Target: a TrmB family transcriptional regulator from Methanomicrobiaceae, possibly a single domain of it: MKALRDVPTPLLESLKSLGLTKYEALVYIGLLRTAGATATEVHEISGVPRASVYPVLDRLVQKELVSVSHTTPKRFDAVPPDQASRT

Starting nanobody, numbered sequentially along the chain: QVQLQESGGGLVQAGGSLRLSCATSTHISNILVLAWFRQAPGKEREFVAVLRLVEDKTDYANSVKNRFTISRDNAKNTVYLQMNSLKPEDTAVYYCAAGNLFVPPSDPNSYSNWGQGTQVTVSS

Predicted starting complex, target first:
């Protein structure tokens, strides 16, 4: 079982209180810490199971917390939190 | 509740340098956003600098950009503001503030956790 390193409890709880599932919060945190990622990289950076990565990314895109590139492979980026609070 | 304590203020001549410290009562990895504000007599609190700890990003007010640097020391649970090339206009009480992930960084009303402040006085 992979453990997520350096994920502060207050950060995870803050995102969950805003309506994110645990998996959604972990993916968003992972993307905040990187300069974007492919779906394969998201599994590695977040520890979310591979089978859950695409459904979680899709829900985050629907919530406007993650953006998707028009490249191949697709790259996913976290919307900066100060921009996300405006929407 | 995180407690914040500023230190390192004092009197300095124009062109000089000071380093302010903001000590936190909890491990710094539990702080999401930490900002410095300042307030001169009769004026509103003004944004100076922000450290977004999750993204490891910094930003600065235009008036201090390239003169001030915000940084951290995780082992000491401390955030610093290095102030170089100080001007008399930098004279103020300096405050550190902690906020959640989503605070607009420059809005003092969005921060709920503040230090007591440290006086910086820059003489000409």
């Amino acid at each position: 079982m992979k453990a997520l390193r350096d994920v502060p409890t207050p950060l995870l709880e803050s995102l969950k209180s805003l309506g994110l599932t645990k998996y959604e919060a972990l993916v968003y945190i992972g993307l905040l810490r990187t300069a974007g990622a492919t779906a394969t990289e998201v599994h590695e950076i977040s520890g979310v199971p591979r089978a859950s990565v695409y459904p979680v990314l899709d829900r985050l895109v629907q919530k406007e917390l993650v953006s998707v590139s028009h490249t191949t492979p697709k790259r996913f980026d976290a919307v900066p939190p100060d921009q996300a609070s405006r929407t | 509740q995180v407690q914040l304590q500023e230190s390192g203020g004092g009197l300095v001549q124009a062109g000089g340098s000071l380093r302010l410290s903001c000590a936190t009562s909890t491990h710094i990895s539990n702080i999401l956003v930490l900002a410095w504000f300042r307030q001169a007599p009769g004026k509103e609190r003004e944004f100076v600098a922000v450290l977004r700890l999750v993204e490891d990003k910094t930003d600065y007010a235009n008036s201090v950009k390239n003169r001030f640097t915000i940084s951290r020391d995780n082992a000491k649970n401390t955030v610093y503001l290095q102030m170089n090339s100080l001007k008399p206009e930098d004279t103020a009480v300096y405050y550190c503030a902690a906020g959640n992930l989503f605070v607009p960084p420059s809005d003092p009303n969005s921060y709920s956790n503040w230090g007591q402040g440290t006086q910086v006085t820059v003489s000409s």

All structures and binding changes reported here are computed predictions, not measurements.

## Trial 1

Introduced into the starting design, the first baseline, p.Val54Ser with p.Pro105His is a predicted setback for binding. Val54 in CDR2 rests against target Leu11 and Leu32, and Pro105 in CDR3 against target Asp82. The variant has no reliable pose, possibly through losing a nonpolar contact or proline's rigidity. The baseline stays until a variant improves on it.

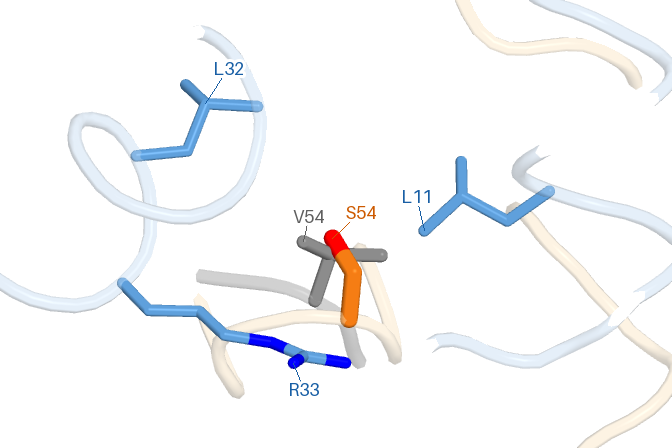
Close-up of p.Val54Ser with target Leu11, Leu32 and Arg33, showing the old side chain in gray, the new in orange and the target in blue. Throughout, dashed lines are the polar contacts of just the one model drawn; the text goes by what most predictions agree on, which may be fewer bonds.

## Trial 2

In the model, p.Val54Ile with p.Glu55Val appears to compromise binding. Both CDR2 residues originally touch target Leu32, and Glu55 also reaches target Pro81. The replacements are hydrophobic yet yield no dependable pose, suggesting that nonpolar character alone is insufficient here.

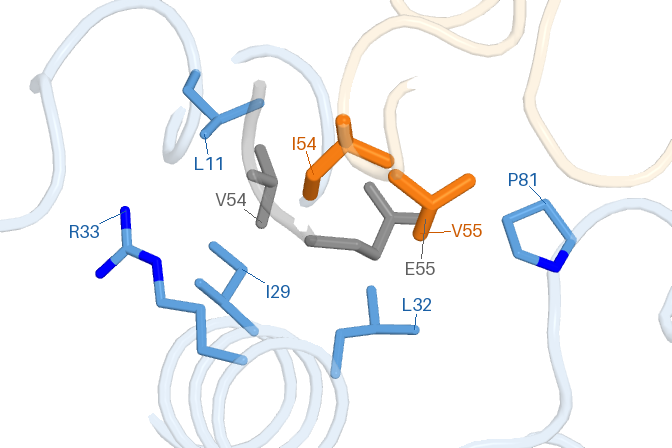
p.Val54Ile and p.Glu55Val with target Leu11, Leu32 and Pro81.

## Trial 3

For p.Ser29His with p.Phe102Tyr, the predicted result is a loss relative to the baseline. Ser29 in CDR1 only grazes target Pro8, whereas Phe102 in CDR3 lies against target Leu15, Leu18 and Pro81. A hydroxyl may suit that greasy patch poorly, but the new pose is too uncertain to tell.

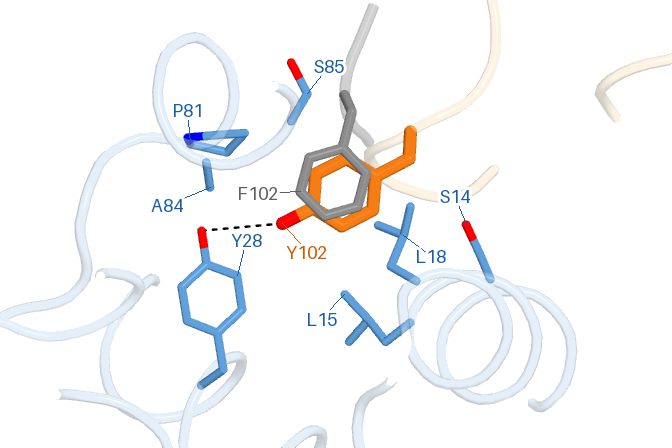
p.Phe102Tyr with target Leu15, Leu18 and Pro81.

## Trial 4

Binding-wise, the variant carrying p.Lys57Pro and p.Asp107Asn is predicted to be impaired. Neither Lys57 in CDR2 nor Asp107 in CDR3 touches the target consistently, so contacts do not explain why the pose becomes unreliable.

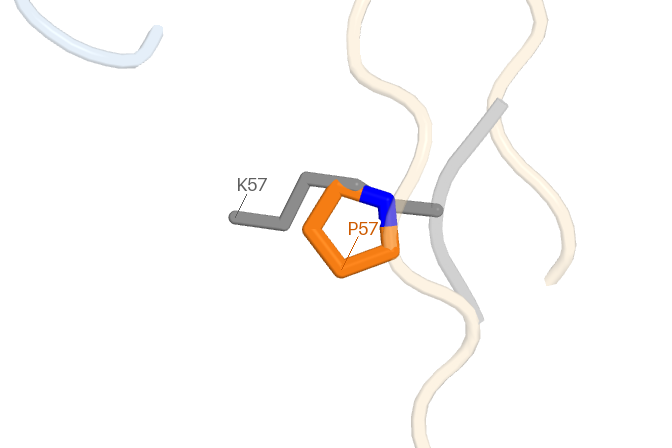
p.Lys57Pro overlaid on the baseline pose, with no target residue near enough to draw.

## Trial 5

Introduced together, p.Leu101Lys and p.Phe102Lys are a computed setback for binding. These CDR3 residues cover target Leu11, Leu15, Leu18 and Pro81 between them. No convincing pose remains, plausibly because burying charges against nonpolar side chains is costly.

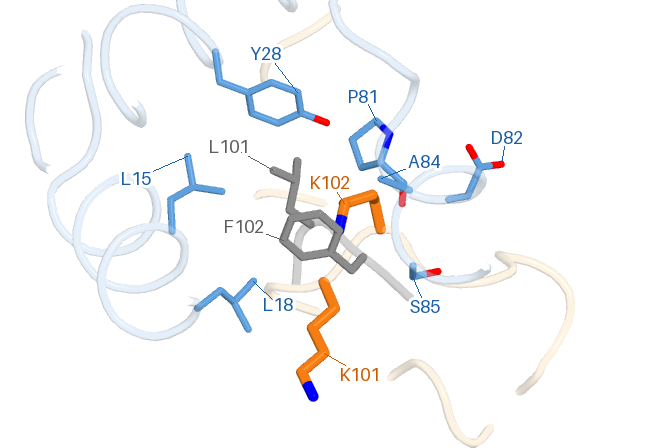
p.Leu101Lys and p.Phe102Lys overlaid on the baseline pose, with target Leu15, Leu18 and Pro81.

## Trial 6

The pair p.Phe102Trp and p.Val103Gly appears to compromise predicted binding. Tryptophan enlarges the ring facing target Leu15 and Leu18, while glycine removes a side chain that skims target Asp82. Crowding or a looser CDR3 could account for the unsettled pose.

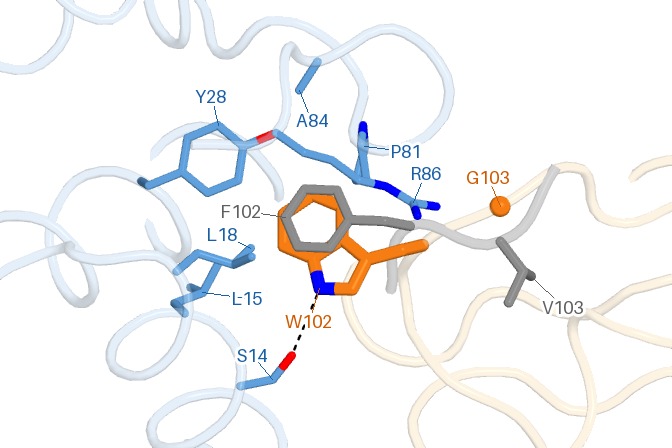
p.Phe102Trp and p.Val103Gly with target Leu15, Leu18 and Pro81.

## Trial 7

For p.Ser29Tyr with p.Leu32Val, the computed result is approximate parity with the baseline. Tyr29 brushes target Pro8 as serine does. Shortening binder Leu32 in CDR1 leaves only a faint contact with target Leu11, perhaps offset by a new backbone hydrogen bond from binder Val54 to target Arg33. Neither mutation is kept.

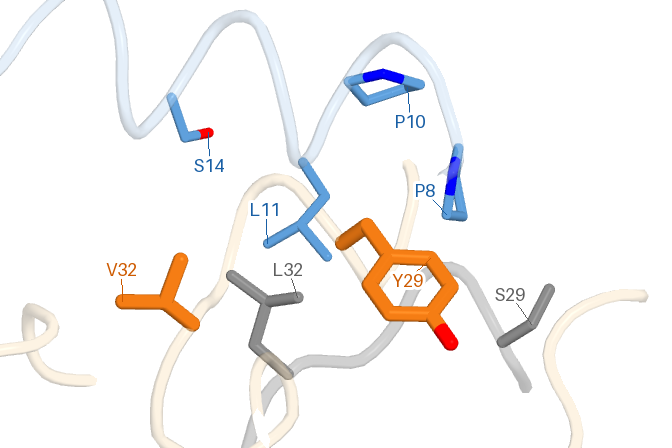
p.Ser29Tyr and p.Leu32Val with target Pro8, Pro10 and Leu11.

## Trial 8

In modelled binding, the variant with p.Val103Ile and p.Pro105Tyr is impaired. Both original residues meet target Asp82, the valine only lightly. The larger replacements offer that carboxylate no complementary charge and may reshape CDR3, but no trustworthy pose emerges.

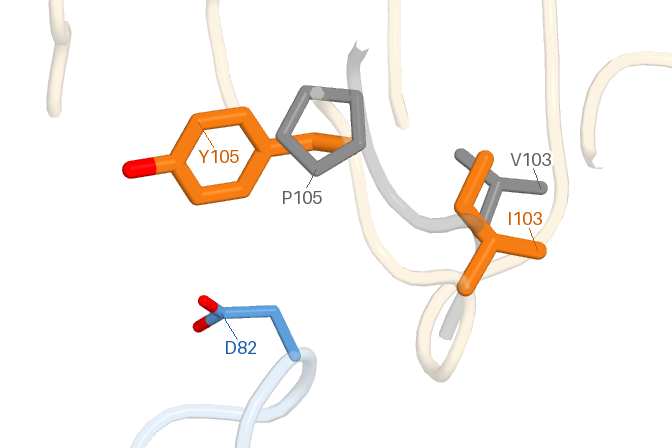
p.Val103Ile and p.Pro105Tyr with target Asp82.

## Trial 9

Introduced into this binder, p.Asn30Ser with p.Phe102Glu is an expected setback for binding. Asn30 in CDR1 leans on target Pro10, and serine has less reach. Glutamate puts a charge where Phe102 meets the target's leucines, a likely contributor to the loss of a defined pose.

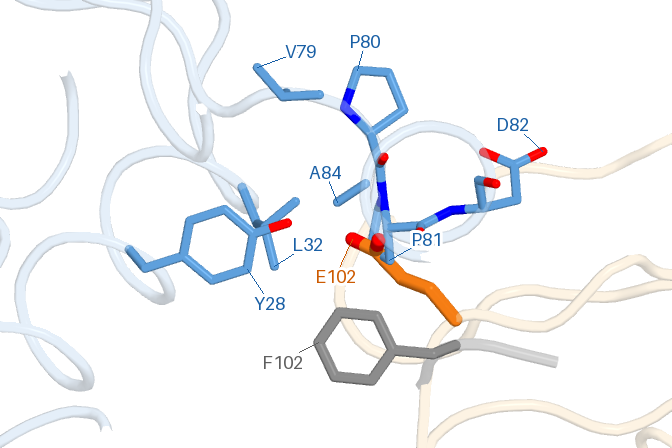
p.Phe102Glu overlaid on the baseline pose, with target Tyr28, Pro81 and Asp82.

## Trial 10

By prediction, p.Phe102Ser with p.Val103Leu appears to compromise binding. Serine is too small and polar to cover target Leu15 and Leu18 as the ring does. A longer neighbor, at a position that hardly reaches target Asp82, apparently cannot compensate, and the pose is unresolved.

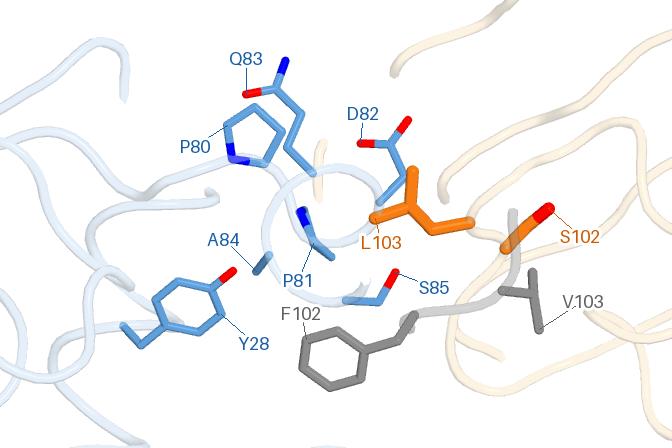
p.Phe102Ser and p.Val103Leu overlaid on the baseline pose, with target Pro81 and Asp82.

## Trial 11

For p.Leu101Trp with p.Val103Pro, the modelled result is a loss against the baseline. Leu101 sits against target Leu11 and Pro81, where tryptophan may be too bulky. Proline also constrains the backbone near target Asp82. Without a credible pose, the cause remains open.

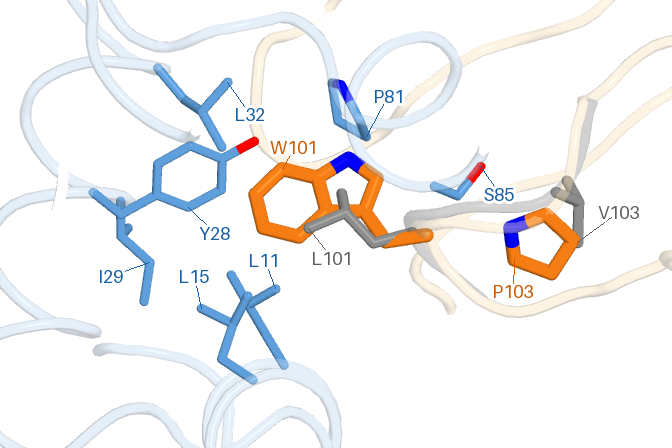
p.Leu101Trp and p.Val103Pro with target Leu11, Leu15 and Pro81.

## Trial 12

Binding-wise, the variant with p.Ser29Phe and p.Glu55Trp is computed to be impaired and has no secure pose. Position 29, beside target Pro8, accepts an aromatic ring in trial 7. Suspicion therefore leans toward tryptophan replacing the flexible Glu55 against target Leu32 and Pro81.

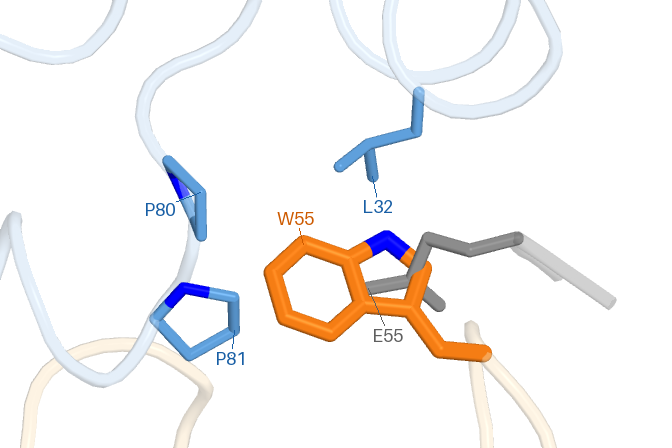
p.Glu55Trp with target Leu32, Pro80 and Pro81.

## Trial 13

Introduced jointly, p.Glu55Val and p.Phe102Ala are a predicted setback for binding. Both shorten side chains that touch target Pro81, and alanine gives up most of the surface facing target Leu15 and Leu18. Thinner packing may explain why the binder cannot be placed reliably.

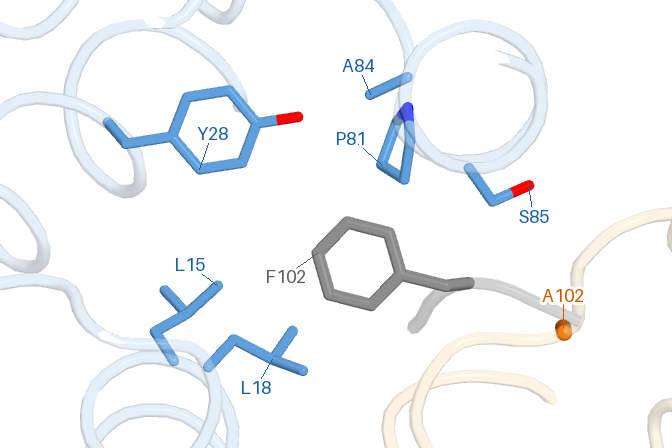
p.Phe102Ala overlaid on the baseline pose, with target Leu15, Leu18 and Pro81.

## Trial 14

In the model, p.Ser29Ile with p.Pro104Lys appears to boost binding. Ile29 still only grazes target Pro8. Pro104 in CDR3 has no lasting contact, but Lys104 hydrogen-bonds to the backbone of target Asp82. Binder Leu101 also gains target Leu32, while Glu55 leaves target Pro81. The new bond is a plausible contributor, though neither mutation is tested alone. Both enter the baseline.

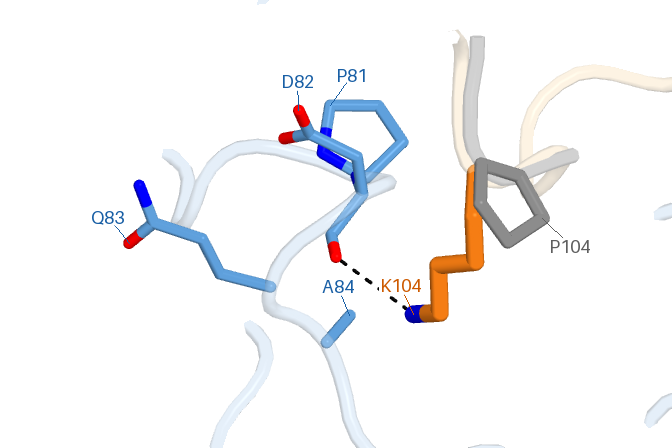
p.Pro104Lys with target Pro81, Asp82 and Gln83.

## Trial 15

For p.Val54Ile with p.Pro105Arg, the predicted result is a loss relative to the new baseline. Val54 contacts target Leu11 here, and Pro105 contacts target Asp82. Arginine could pair with that acid, yet no firm pose forms. Ile54 also features in the loss in trial 2, but is never isolated.

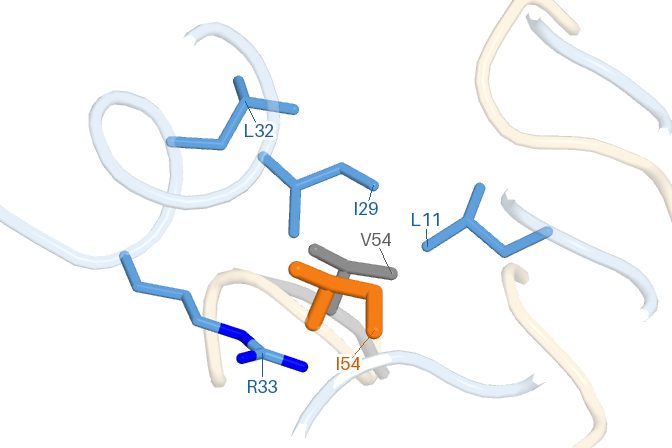
p.Val54Ile with target Leu11, Leu32 and Arg33.

## Trial 16

Binding-wise, the variant with p.Phe102Ile and p.Val103Lys is predicted to be greatly improved. The pose shifts. Where Phe102 lies against target Leu15, Leu18, Tyr28, Pro81 and Ala84, Ile102 instead packs against target Asp82 and forms backbone-to-backbone hydrogen bonds with Pro81, Gln83 and Ala84. Position 103 trades a faint touch on target Asp82 for packing against Ser85.

Binder Leu32 gains target Ile29, Leu32 and Pro81, while binder Val54 loses target Leu11. Binder Leu101 leaves target Leu32 and now occupies the patch around Leu15 and Leu18. Isoleucine's branching favors an extended backbone, which may help CDR3 pair with the target loop while the patch stays covered. The two mutations cannot be credited separately, and both join the baseline.

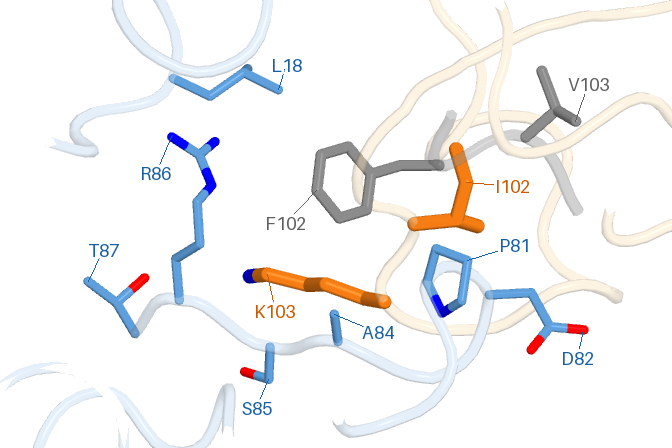
p.Phe102Ile and p.Val103Lys with target Pro81, Asp82, Ala84 and Ser85.

## Trial 17

Introduced into this baseline, p.Leu32Phe with p.Pro105Tyr is a large predicted setback for binding. Binder Leu32 now nestles among target Leu11, Ile29, Leu32 and Pro81, where a rigid ring may not fit. Tyrosine replacing the proline against target Asp82 could equally explain the lack of a reliable pose.

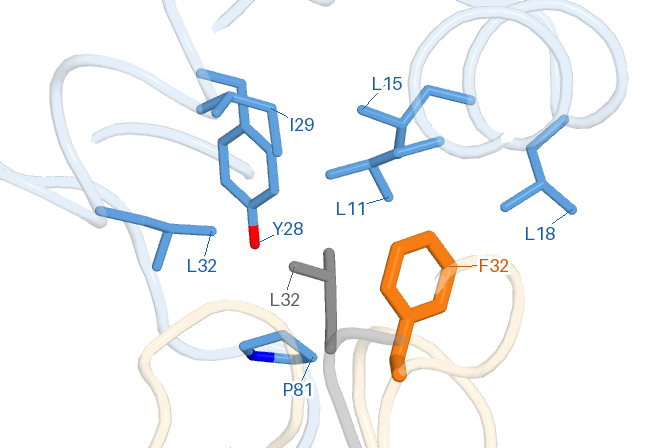
p.Leu32Phe with target Leu11, Ile29, Leu32 and Pro81.

## Trial 18

By prediction, p.Val54Gln with p.Pro105Lys appears to be neutral for binding. Gln54 preserves valine's contact with target Leu32 and replaces packing against Arg33 with a hydrogen bond. Lys105 stays against target Asp82 and adds a backbone bond to it. Binder Lys103 exchanges its contact with target Ser85 for a backbone bond to Ala84. The new bonds may merely offset lost packing and the cost of shedding water. Neither mutation is retained.

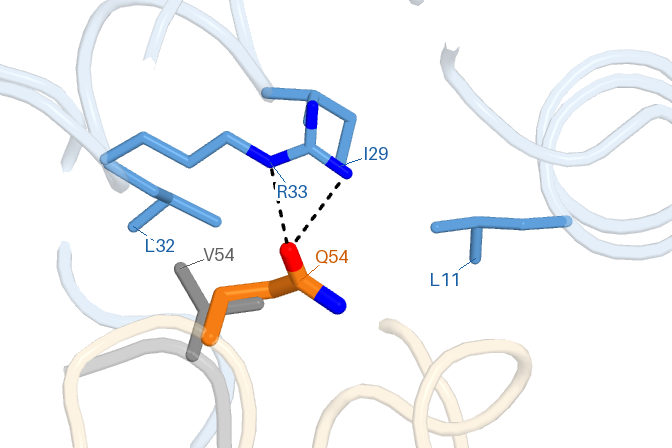
p.Val54Gln with target Leu32 and Arg33.

## Trial 19

For p.Lys103Val with p.Pro105Ser, the computed result is a large loss against the baseline. Restoring valine removes the lysine resting on target Ser85, and serine replaces the rigid ring against target Asp82. No well-defined pose survives, so Ile102 appears insufficient without support from at least one of these positions.

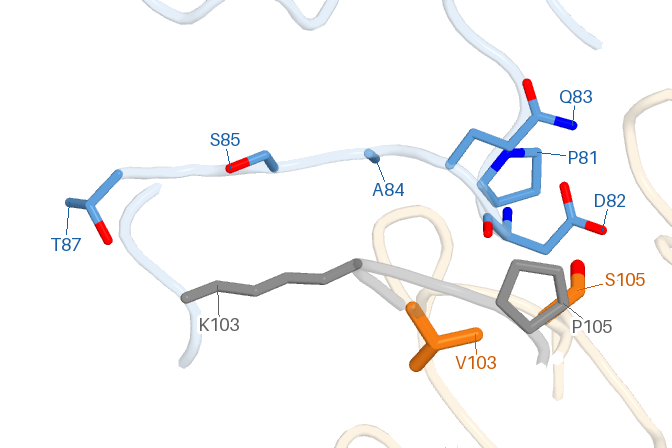
p.Lys103Val and p.Pro105Ser overlaid on the baseline pose, with target Asp82 and Ser85.

## Final design

The best design comes from trial 16 and carries p.Ser29Ile, p.Phe102Ile, p.Val103Lys and p.Pro104Lys. It is predicted to bind far better than the start, with a confidently modelled interface.

Final sequence: QVQLQESGGGLVQAGGSLRLSCATSTHIINILVLAWFRQAPGKEREFVAVLRLVEDKTDYANSVKNRFTISRDNAKNTVYLQMNSLKPEDTAVYYCAAGNLIKKPSDPNSYSNWGQGTQVTVSS

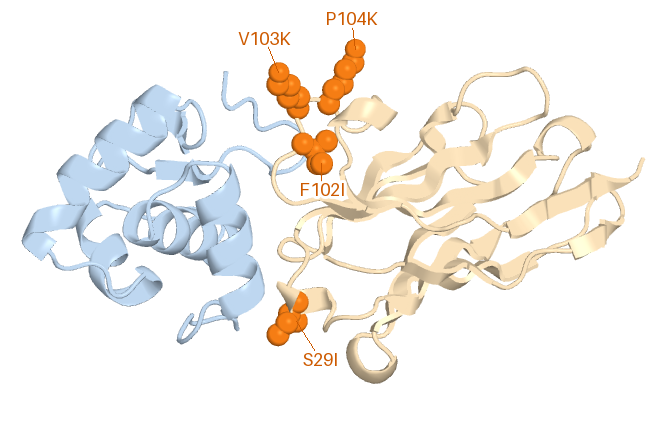
The final complex, with the target pale blue, the binder pale orange and the mutated side chains as orange spheres.

The predictions favor aliphatic side chains against the target's hydrophobic helical surface. Binder Leu101 covers target Leu15, Leu18, Tyr28 and Leu65 and reaches Ala84 and Arg86, while binder Leu32 fills the neighboring patch around target Leu11 and Ile29. Binder Ile29 and Asn30 meet target Pro8 and Pro10, and binder Asn100 hydrogen-bonds to target Ser14.

Along the target loop from Pro80 to Ser85, they favor backbone pairing through Ile102, accompanied by Lys103 and supported by packing from binder Val33, Arg52 and Pro105. Lys104 is retained, although its earlier hydrogen bond is not among the final contacts. Binder Val54 and Glu55 rest on target Leu32, and Gln54 with Lys105 is a tolerated alternative.

The predictions argue against larger aromatics at binder positions 32, 55, 101 and 105, charge at 101, and charged, small or enlarged aromatic residues at 102. Every trial changes two residues, so these cautions are inferences from pairs.